# Mutating a nanobody against a HicB family antitoxin

A glutamate on one strand of the target gathers hydrogen bonds from five consecutive residues of the starting nanobody's CDR2 loop. The target is a HicB family antitoxin from a type II toxin-antitoxin system of Pantoea. All structures and outcomes here are model predictions, untested by experiment.

Target sequence: MLYYGVVEIDHDKTASGYFPGITGCIFAGNDMREALQDAESALNAHFELMAEKGLSIPEANDIPDIDSGDYGESGLKVVMICVDIDITKYLGKSERINITMPHLLIEKIDRAVGQDSRYTSRSHFIAEAARKELSHR

Starting nanobody: QVQLVESGGGLVQAGGSLRLSCAASGSTFSILMDGWYRQAPGKERELVAAISKGGLVKYYADSVKGRFTISRDNAKNTVYLQMNSLKPEDTAVYYCAAIASGSSNTYWGQGTQVTVSS

The two are predicted to dock like this:
Amino acid sequence: MLYYGVVEIDHDKTASGYFPGITGCIFAGNDMREALQDAESALNAHFELMAEKGLSIPEANDIPDIDSGDYGESGLKVVMICVDIDITKYLGKSERINITMPHLLIEKIDRAVGQDSRYTSRSHFIAEAARKELSHR
Amino acid sequence: QVQLVESGGGLVQAGGSLRLSCAASGSTFSILMDGWYRQAPGKERELVAAISKGGLVKYYADSVKGRFTISRDNAKNTVYLQMNSLKPEDTAVYYCAAIASGSSNTYWGQGTQVTVSS
Repeated sequence: MLYYGVVEIDHDKTASGYFPGITGCIFAGNDMREALQDAESALNAHFELMAEKGLSIPEANDIPDIDSGDYGESGLKVVMICVDIDITKYLGKSERINITMPHLLIEKIDRAVGQDSRYTSRSHFIAEAARKELSHR
Repeated sequence: QVQLVESGGGLVQAGGSLRLSCAASGSTFSILMDGWYRQAPGKERELVAAISKGGLVKYYADSVKGRFTISRDNAKNTVYLQMNSLKPEDTAVYYCAAIASGSSNTYWGQGTQVTVSS
């Protein structure tokens, strides 16, 4: 799921920011690379804590409305970042479910699992396909 | 390595004001991001306000917008939280937090009590 953050970049390349609409998630780094790593870590830590408390993971926020013109006089930059987080690990523990599928579709899935090391099982294939479909809606 | 010391808490009547300060000290460092958190009895710690190193990116919780103002003085390594129009619901222990250069960890102060009487 995509989350948009707002980052200030200082003259010495240090970066600091937060995610609008995601309460309590701040991050920083000695450069943008470190700040992006901290941002991803901060989101995952925040969502892990929310999941432990049984709280709902926030919906993806909209693109922040930032105006870089307000910052030009200071010589500092304000930029938007986008972080993609796999939230499926925070949706709950795996559950066994029973489903019905067309016979030939099952055979195609099983062949794909046997031919592609990215997939470890029929269940893994189906879960991955569901994630992709949900991320496009 | 980095020590944060809060001050300025206390007892105040509803509608009153307090100014919290958080002074950072320690070995060679630069404070990259500062935040004020609060924790009321029986509740989880929540982020109240945050400020970037240059002060251009600021966050306020909806419950404090228009009443609280975060600022910083980089020459003094100090962050401030001006709290106006205080309500009994603002009663909590207020914690300063910072992310410093050379560390991925968040540093925390010991906390300062703010009590707002009705």

Numbering is sequential along each chain, with no antibody scheme. The glutamate is target Glu8, held by binder residues 52 to 56. Each mutant is compared with the parent sequence, the best design so far.

## Gly102Thr

Might the Gly102Thr mutant be expected to bind the target more poorly? No; it should bind better. In CDR3, Gly102 only grazes target Asn30, and threonine finds no lasting partner, so any benefit seems indirect. Binder Leu47 and Ala50 now meet target Ile26, and binder Tyr59 hydrogen-bonds to the target's Gly24 backbone, although binder Lys53 loses some polar contacts. Gly102Thr is carried forward.

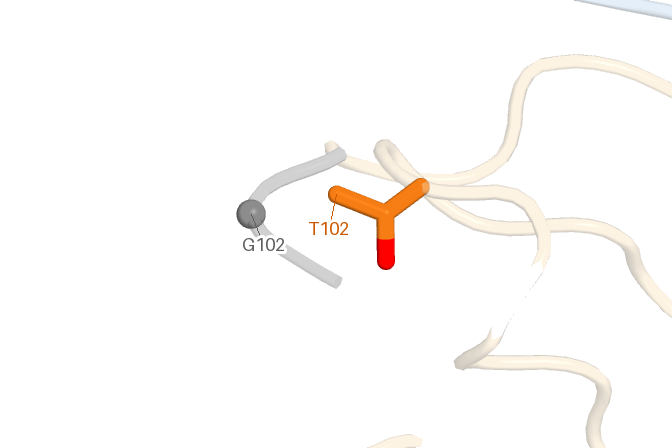
Gly102Thr, with the old binder overlaid on the new pose, old residue gray and new orange, and no target residue (otherwise blue) near enough to draw. These views use one predicted model apiece and draw its polar contacts as dashes; only those that persist from model to model count as bonds in the text.

## Leu32Pro + Gly54Leu

Is Leu32Pro + Gly54Leu expected to increase affinity? No; a decrease is expected. In CDR1, proline keeps leucine's contact with target Ala28 but abandons Thr14 and Gly29. In CDR2, Leu54 reaches target Asp10 and Leu76, while neighbouring Gly55 loses its bond to target Glu8. Either mutation could be responsible.

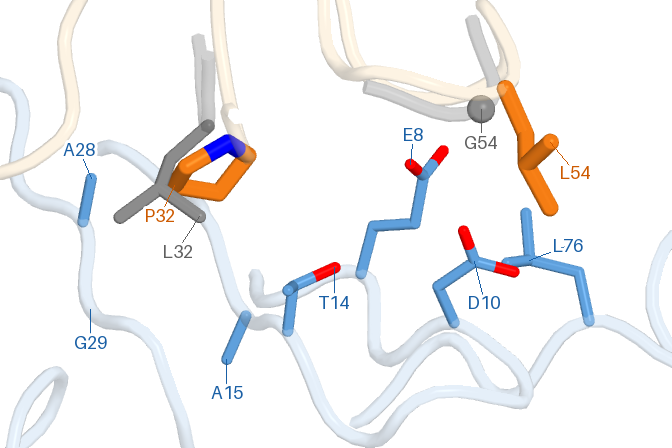
Leu32Pro + Gly54Leu with target Glu8, Asp10, Thr14, Ala28, Gly29 and Leu76.

## Leu32Ile

Does predicted binding rise after Leu32Ile? No, it falls. Like leucine, isoleucine rests against target Thr14, Ala28 and Gly29, but binder Ile99 loses target Ile26. Branching nearer the backbone may disturb the surrounding packing.

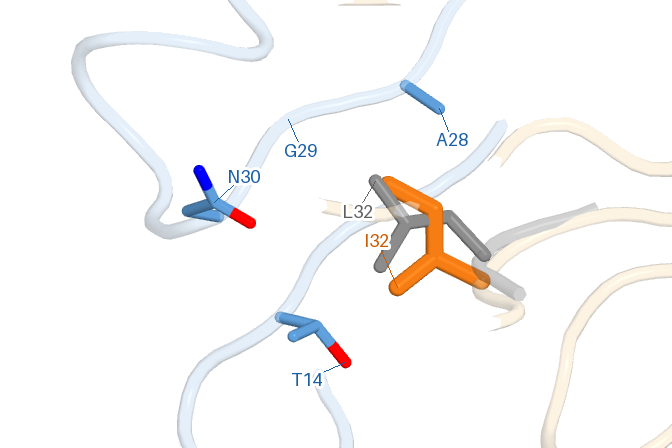
Leu32Ile with target Thr14, Ala28, Gly29 and Asn30.

## Leu56Trp + Ser101Phe

Does Leu56Trp + Ser101Phe favour or disfavour modelled binding? It disfavours binding. Leu56 in CDR2 nestles against target Tyr71, Leu76 and Val78; tryptophan, perhaps too bulky, lies against Asp10, His11 and Leu76 instead, and backbone bonds to target Glu8 disappear. In CDR3, Phe101 trades a backbone hydrogen bond to target Asn30 for packing, which may also matter.

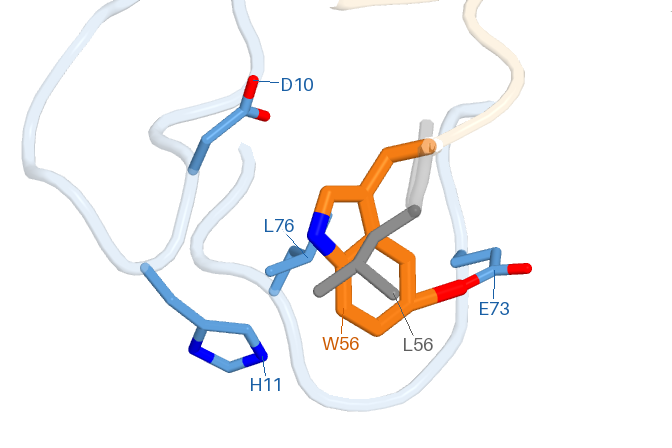
Leu56Trp, old binder overlaid on the new pose, with target Asp10, His11, Glu73 and Leu76.

## Leu32Ile + Ser52Thr

Weaker or stronger: predicted binding with Leu32Ile + Ser52Thr? Neither. Thr52 in CDR2 preserves serine's hydrogen bond to target Glu8 and adds contact with Ser16, while binder Ile99 again loses target Ile26. Since Leu32Ile alone fares worse, threonine appears to compensate. The parent sequence stays unchanged.

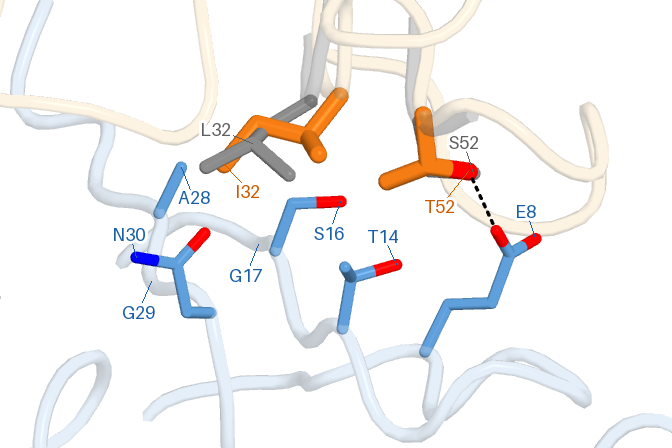
Leu32Ile + Ser52Thr with target Glu8, Thr14, Ser16, Ala28 and Gly29.

## Asp34Thr + Ser101Gly

Might Asp34Thr + Ser101Gly be expected to weaken binding? No; this mutant should bind better. Position 101 exchanges its backbone bond to target Asn30 for one to the Gly29 backbone, and binder Thr102 settles against the target's helical Glu34 and Asp38. Glycine's flexibility may permit this fit. Position 34 in CDR1 has no stable contact either way, but removing its charge could contribute. Both mutations are kept.

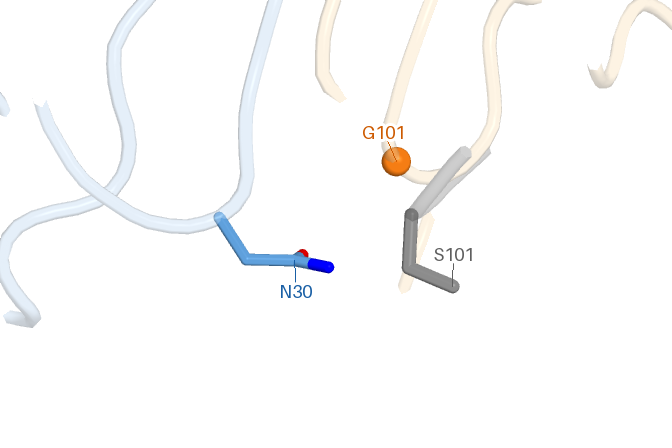
Ser101Gly beside target Asn30.

## Leu32Phe + Thr102Ser

Is Leu32Phe + Thr102Ser expected to increase affinity? No; a large decrease is expected. Phe32 retains leucine's contacts and adds target Asn30. Ser102, lacking threonine's methyl group, keeps target Asp38 but loses Glu34, possibly loosening CDR3. Binder Lys53 also stops packing against target Asp10.

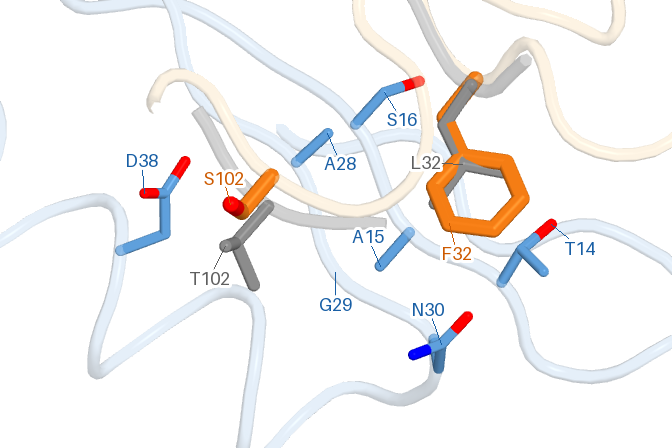
Leu32Phe + Thr102Ser with target Thr14, Ala28, Gly29, Asn30 and Asp38.

## Ala50Leu + Gly101Ala

Does computed binding rise after Ala50Leu + Gly101Ala? No, it falls sharply. Leu50 in CDR2 meets target Ile26 more fully than alanine does, but Ala101 loses the backbone bond to target Gly29, and binder Thr102 leaves target Glu34. Either larger side chain might crowd the interface.

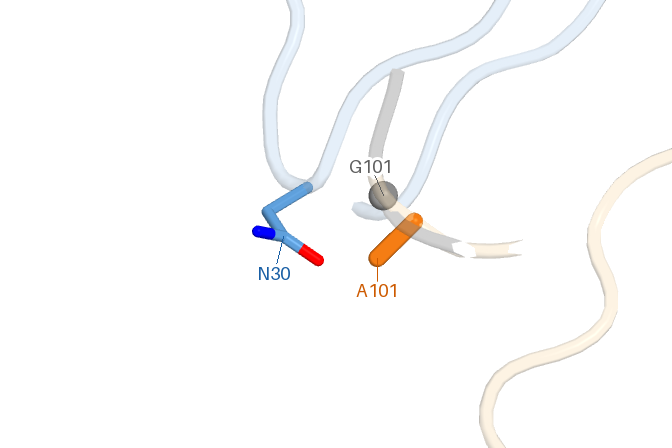
Gly101Ala beside target Asn30.

## Lys53Ser + Ser103Lys

Is Lys53Ser + Ser103Lys predicted to favour or disfavour binding? It strongly disfavours it. In CDR2, salt bridges to target Asp10 and Asp12 give way to serine's hydrogen bonds with Glu8, Asp10 and Ser16. In CDR3, Lys103 forfeits the hydrogen bonds to target Asp38, and binder Thr102 loses its packing. Placing lysine near acidic residues does not guarantee a salt bridge.

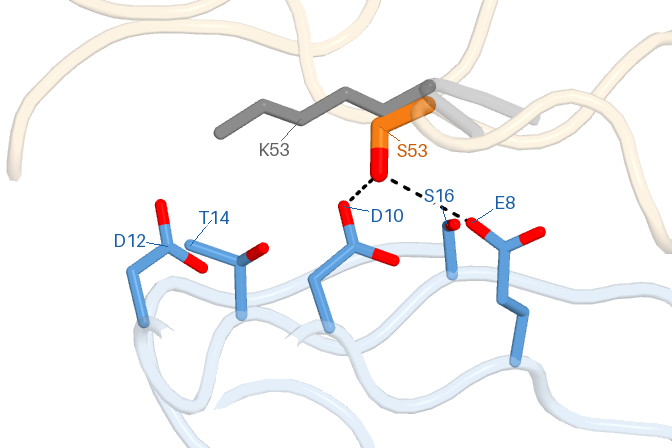
Lys53Ser with target Glu8, Asp10, Asp12, Thr14 and Ser16.

## Gly101Thr + Ser103Asn

Weaker or stronger: modelled binding with Gly101Thr + Ser103Asn? Weaker. The hydrogen bonds to target Gly29 and Asp38 vanish, and neither new residue finds a steady partner. Both are polar, but they may fit this stretch of CDR3 less well than the smaller originals.

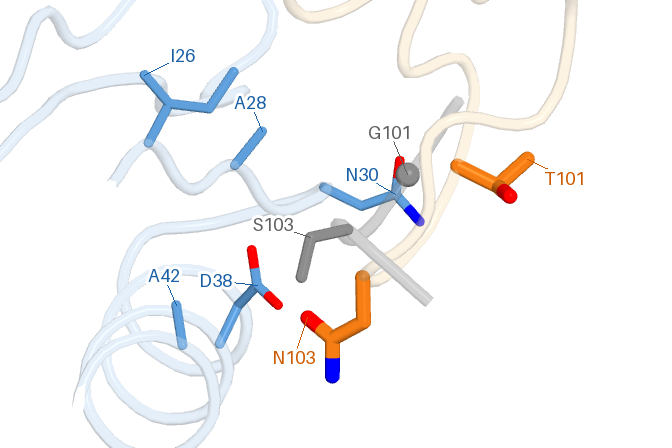
Gly101Thr + Ser103Asn with target Ile26, Ala28, Asn30, Asp38 and Ala42.

## Ser103Ala

Might the Ser103Ala mutant be expected to bind more poorly? Yes, poorer binding is expected. Removing the hydroxyl costs both the side-chain and backbone hydrogen bonds to target Asp38, suggesting that serine helps anchor the loop there.

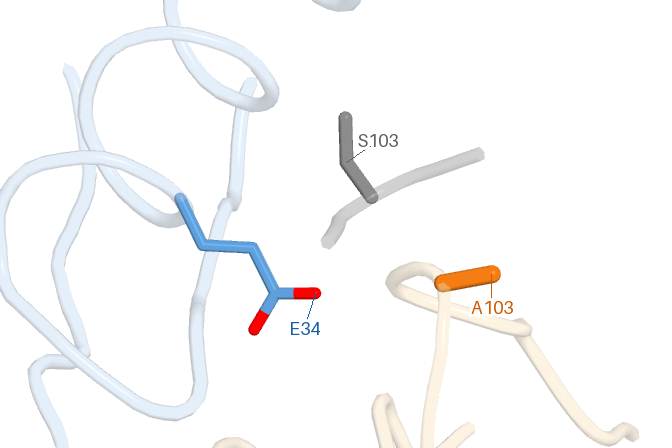
Ser103Ala, old binder overlaid on the new pose, with target Glu34.

## Leu32Lys + Ser104Thr

Is Leu32Lys + Ser104Thr expected to increase affinity? No; a decrease is expected. Lys32 hydrogen-bonds to target Asn30 but leaves Gly29, and binder Lys53 loses its salt bridge to target Asp10. A charge may sit poorly in leucine's place. In CDR3, either residue at 104 merely brushes target Asp38.

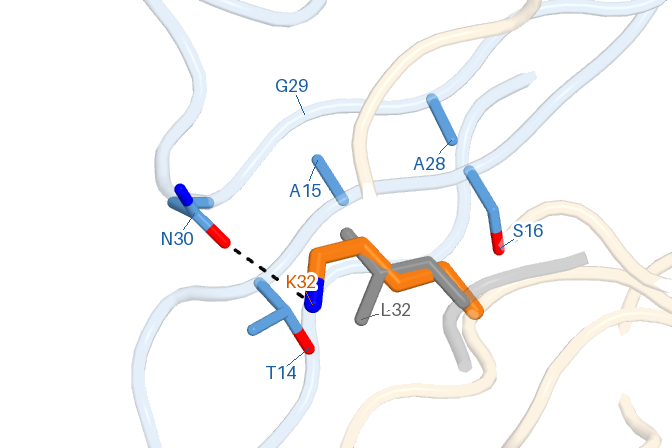
Leu32Lys with target Thr14, Ser16, Ala28, Gly29 and Asn30.

## Leu32Phe

Does predicted binding rise after Leu32Phe alone? No, it falls. Phenylalanine keeps leucine's partners and adds target Asn30, so the contacts do not explain the decline. The steeper fall with Leu32Phe + Thr102Ser suggests that Thr102Ser carries its own cost in that pair.

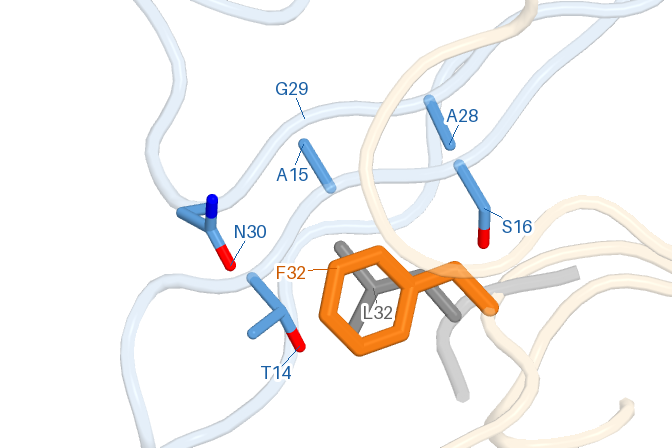
Leu32Phe with target Thr14, Ser16, Ala28, Gly29 and Asn30.

## Lys58Phe + Gly101Glu

Does Lys58Phe + Gly101Glu favour or disfavour computed binding? It greatly disfavours it. Where Lys58 in CDR2 skims target Tyr18, phenylalanine spreads across Glu8, Ser16, Gly17 and Tyr18. Glu101 retains the backbone bond to target Gly29. These contacts leave the drop unexplained, though repulsion between binder Glu101 and target Glu34 is possible.

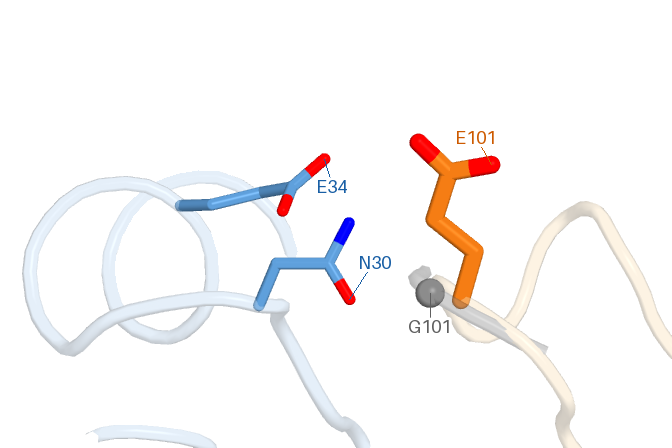
Gly101Glu with target Asn30 and Glu34.

## Leu32Ile + Ser52Thr, with Thr34 and Gly101 present

Weaker or stronger: predicted binding with Leu32Ile + Ser52Thr on the current parent sequence? Stronger. Ile32 retains leucine's contacts, and Thr52 again adds target Ser16. Binder Leu56 regains packing against target Glu8, although binder Lys53 loses its salt bridge to target Asp10. This time binder Ile99 loses no contact, perhaps explaining why a previously neutral pair helps. Both mutations are kept.

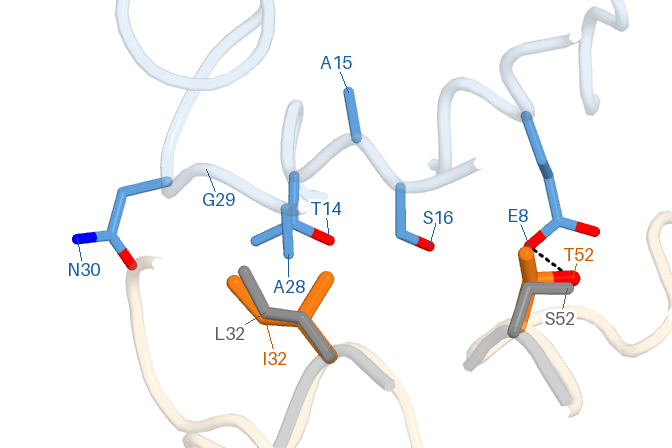
Leu32Ile + Ser52Thr with target Glu8, Thr14, Ser16, Ala28 and Gly29.

## Thr28Val + Ser104Thr

Might Thr28Val + Ser104Thr be expected to weaken binding? No; binding should be similar. Before and after, position 28 in CDR1 has no lasting target contact, and position 104 only grazes target Asp38. The parent sequence stands.

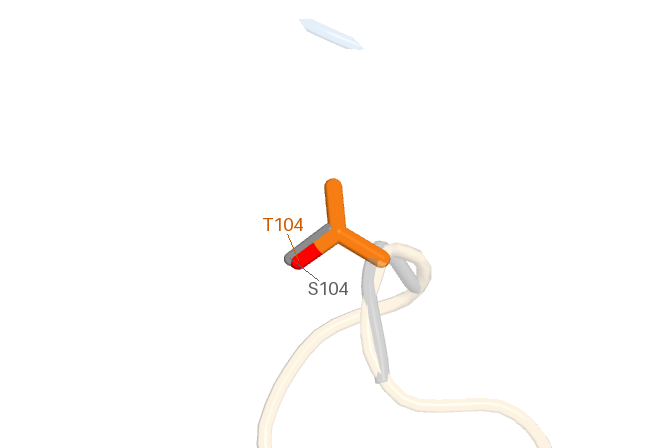
Ser104Thr, with no target residue near enough to draw.

## What the target wants from a binder

The best design carries Leu32Ile + Asp34Thr + Ser52Thr + Ser101Gly + Gly102Thr. It is predicted to bind far better than the start, through a confidently modelled interface.

Final sequence: QVQLVESGGGLVQAGGSLRLSCAASGSTFSIIMTGWYRQAPGKERELVAAITKGGLVKYYADSVKGRFTISRDNAKNTVYLQMNSLKPEDTAVYYCAAIAGTSSNTYWGQGTQVTVSS

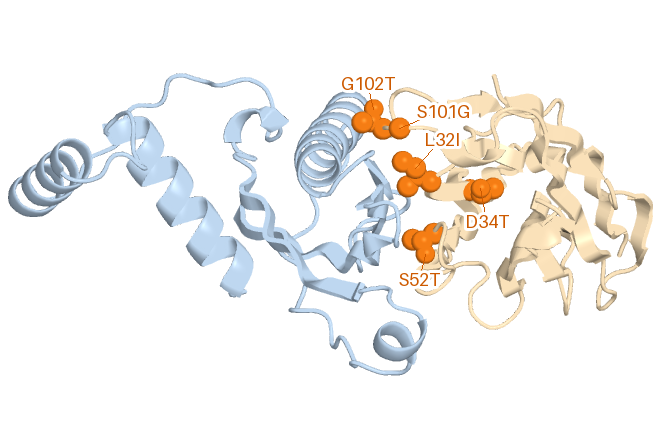
The final complex, target pale blue and binder pale orange, with side chains that differ from the start as orange spheres.

The predictions favour a CDR2 that surrounds target Glu8 with backbone hydrogen bonds and a small hydroxyl side chain at 52. They also favour lysine at 53 beside target Asp10 and Asp12, and aliphatic residues at 56 and 57 against the hydrophobic patch around target Val78. Binder Met33, Leu47, Ala50 and Ile99 cover target Ile26. Position 32 suits leucine, or isoleucine paired with Thr52. In CDR3, the favoured arrangement is Gly101 against the target's Gly29 backbone, followed by Thr102 and Ser103 at target Asp38.

The predictions argue against phenylalanine at 32 and against removing the hydroxyl at 103. Proline or lysine at 32, tryptophan at 56 and larger residues at 101 also look unfavourable, although that evidence comes only from paired mutations.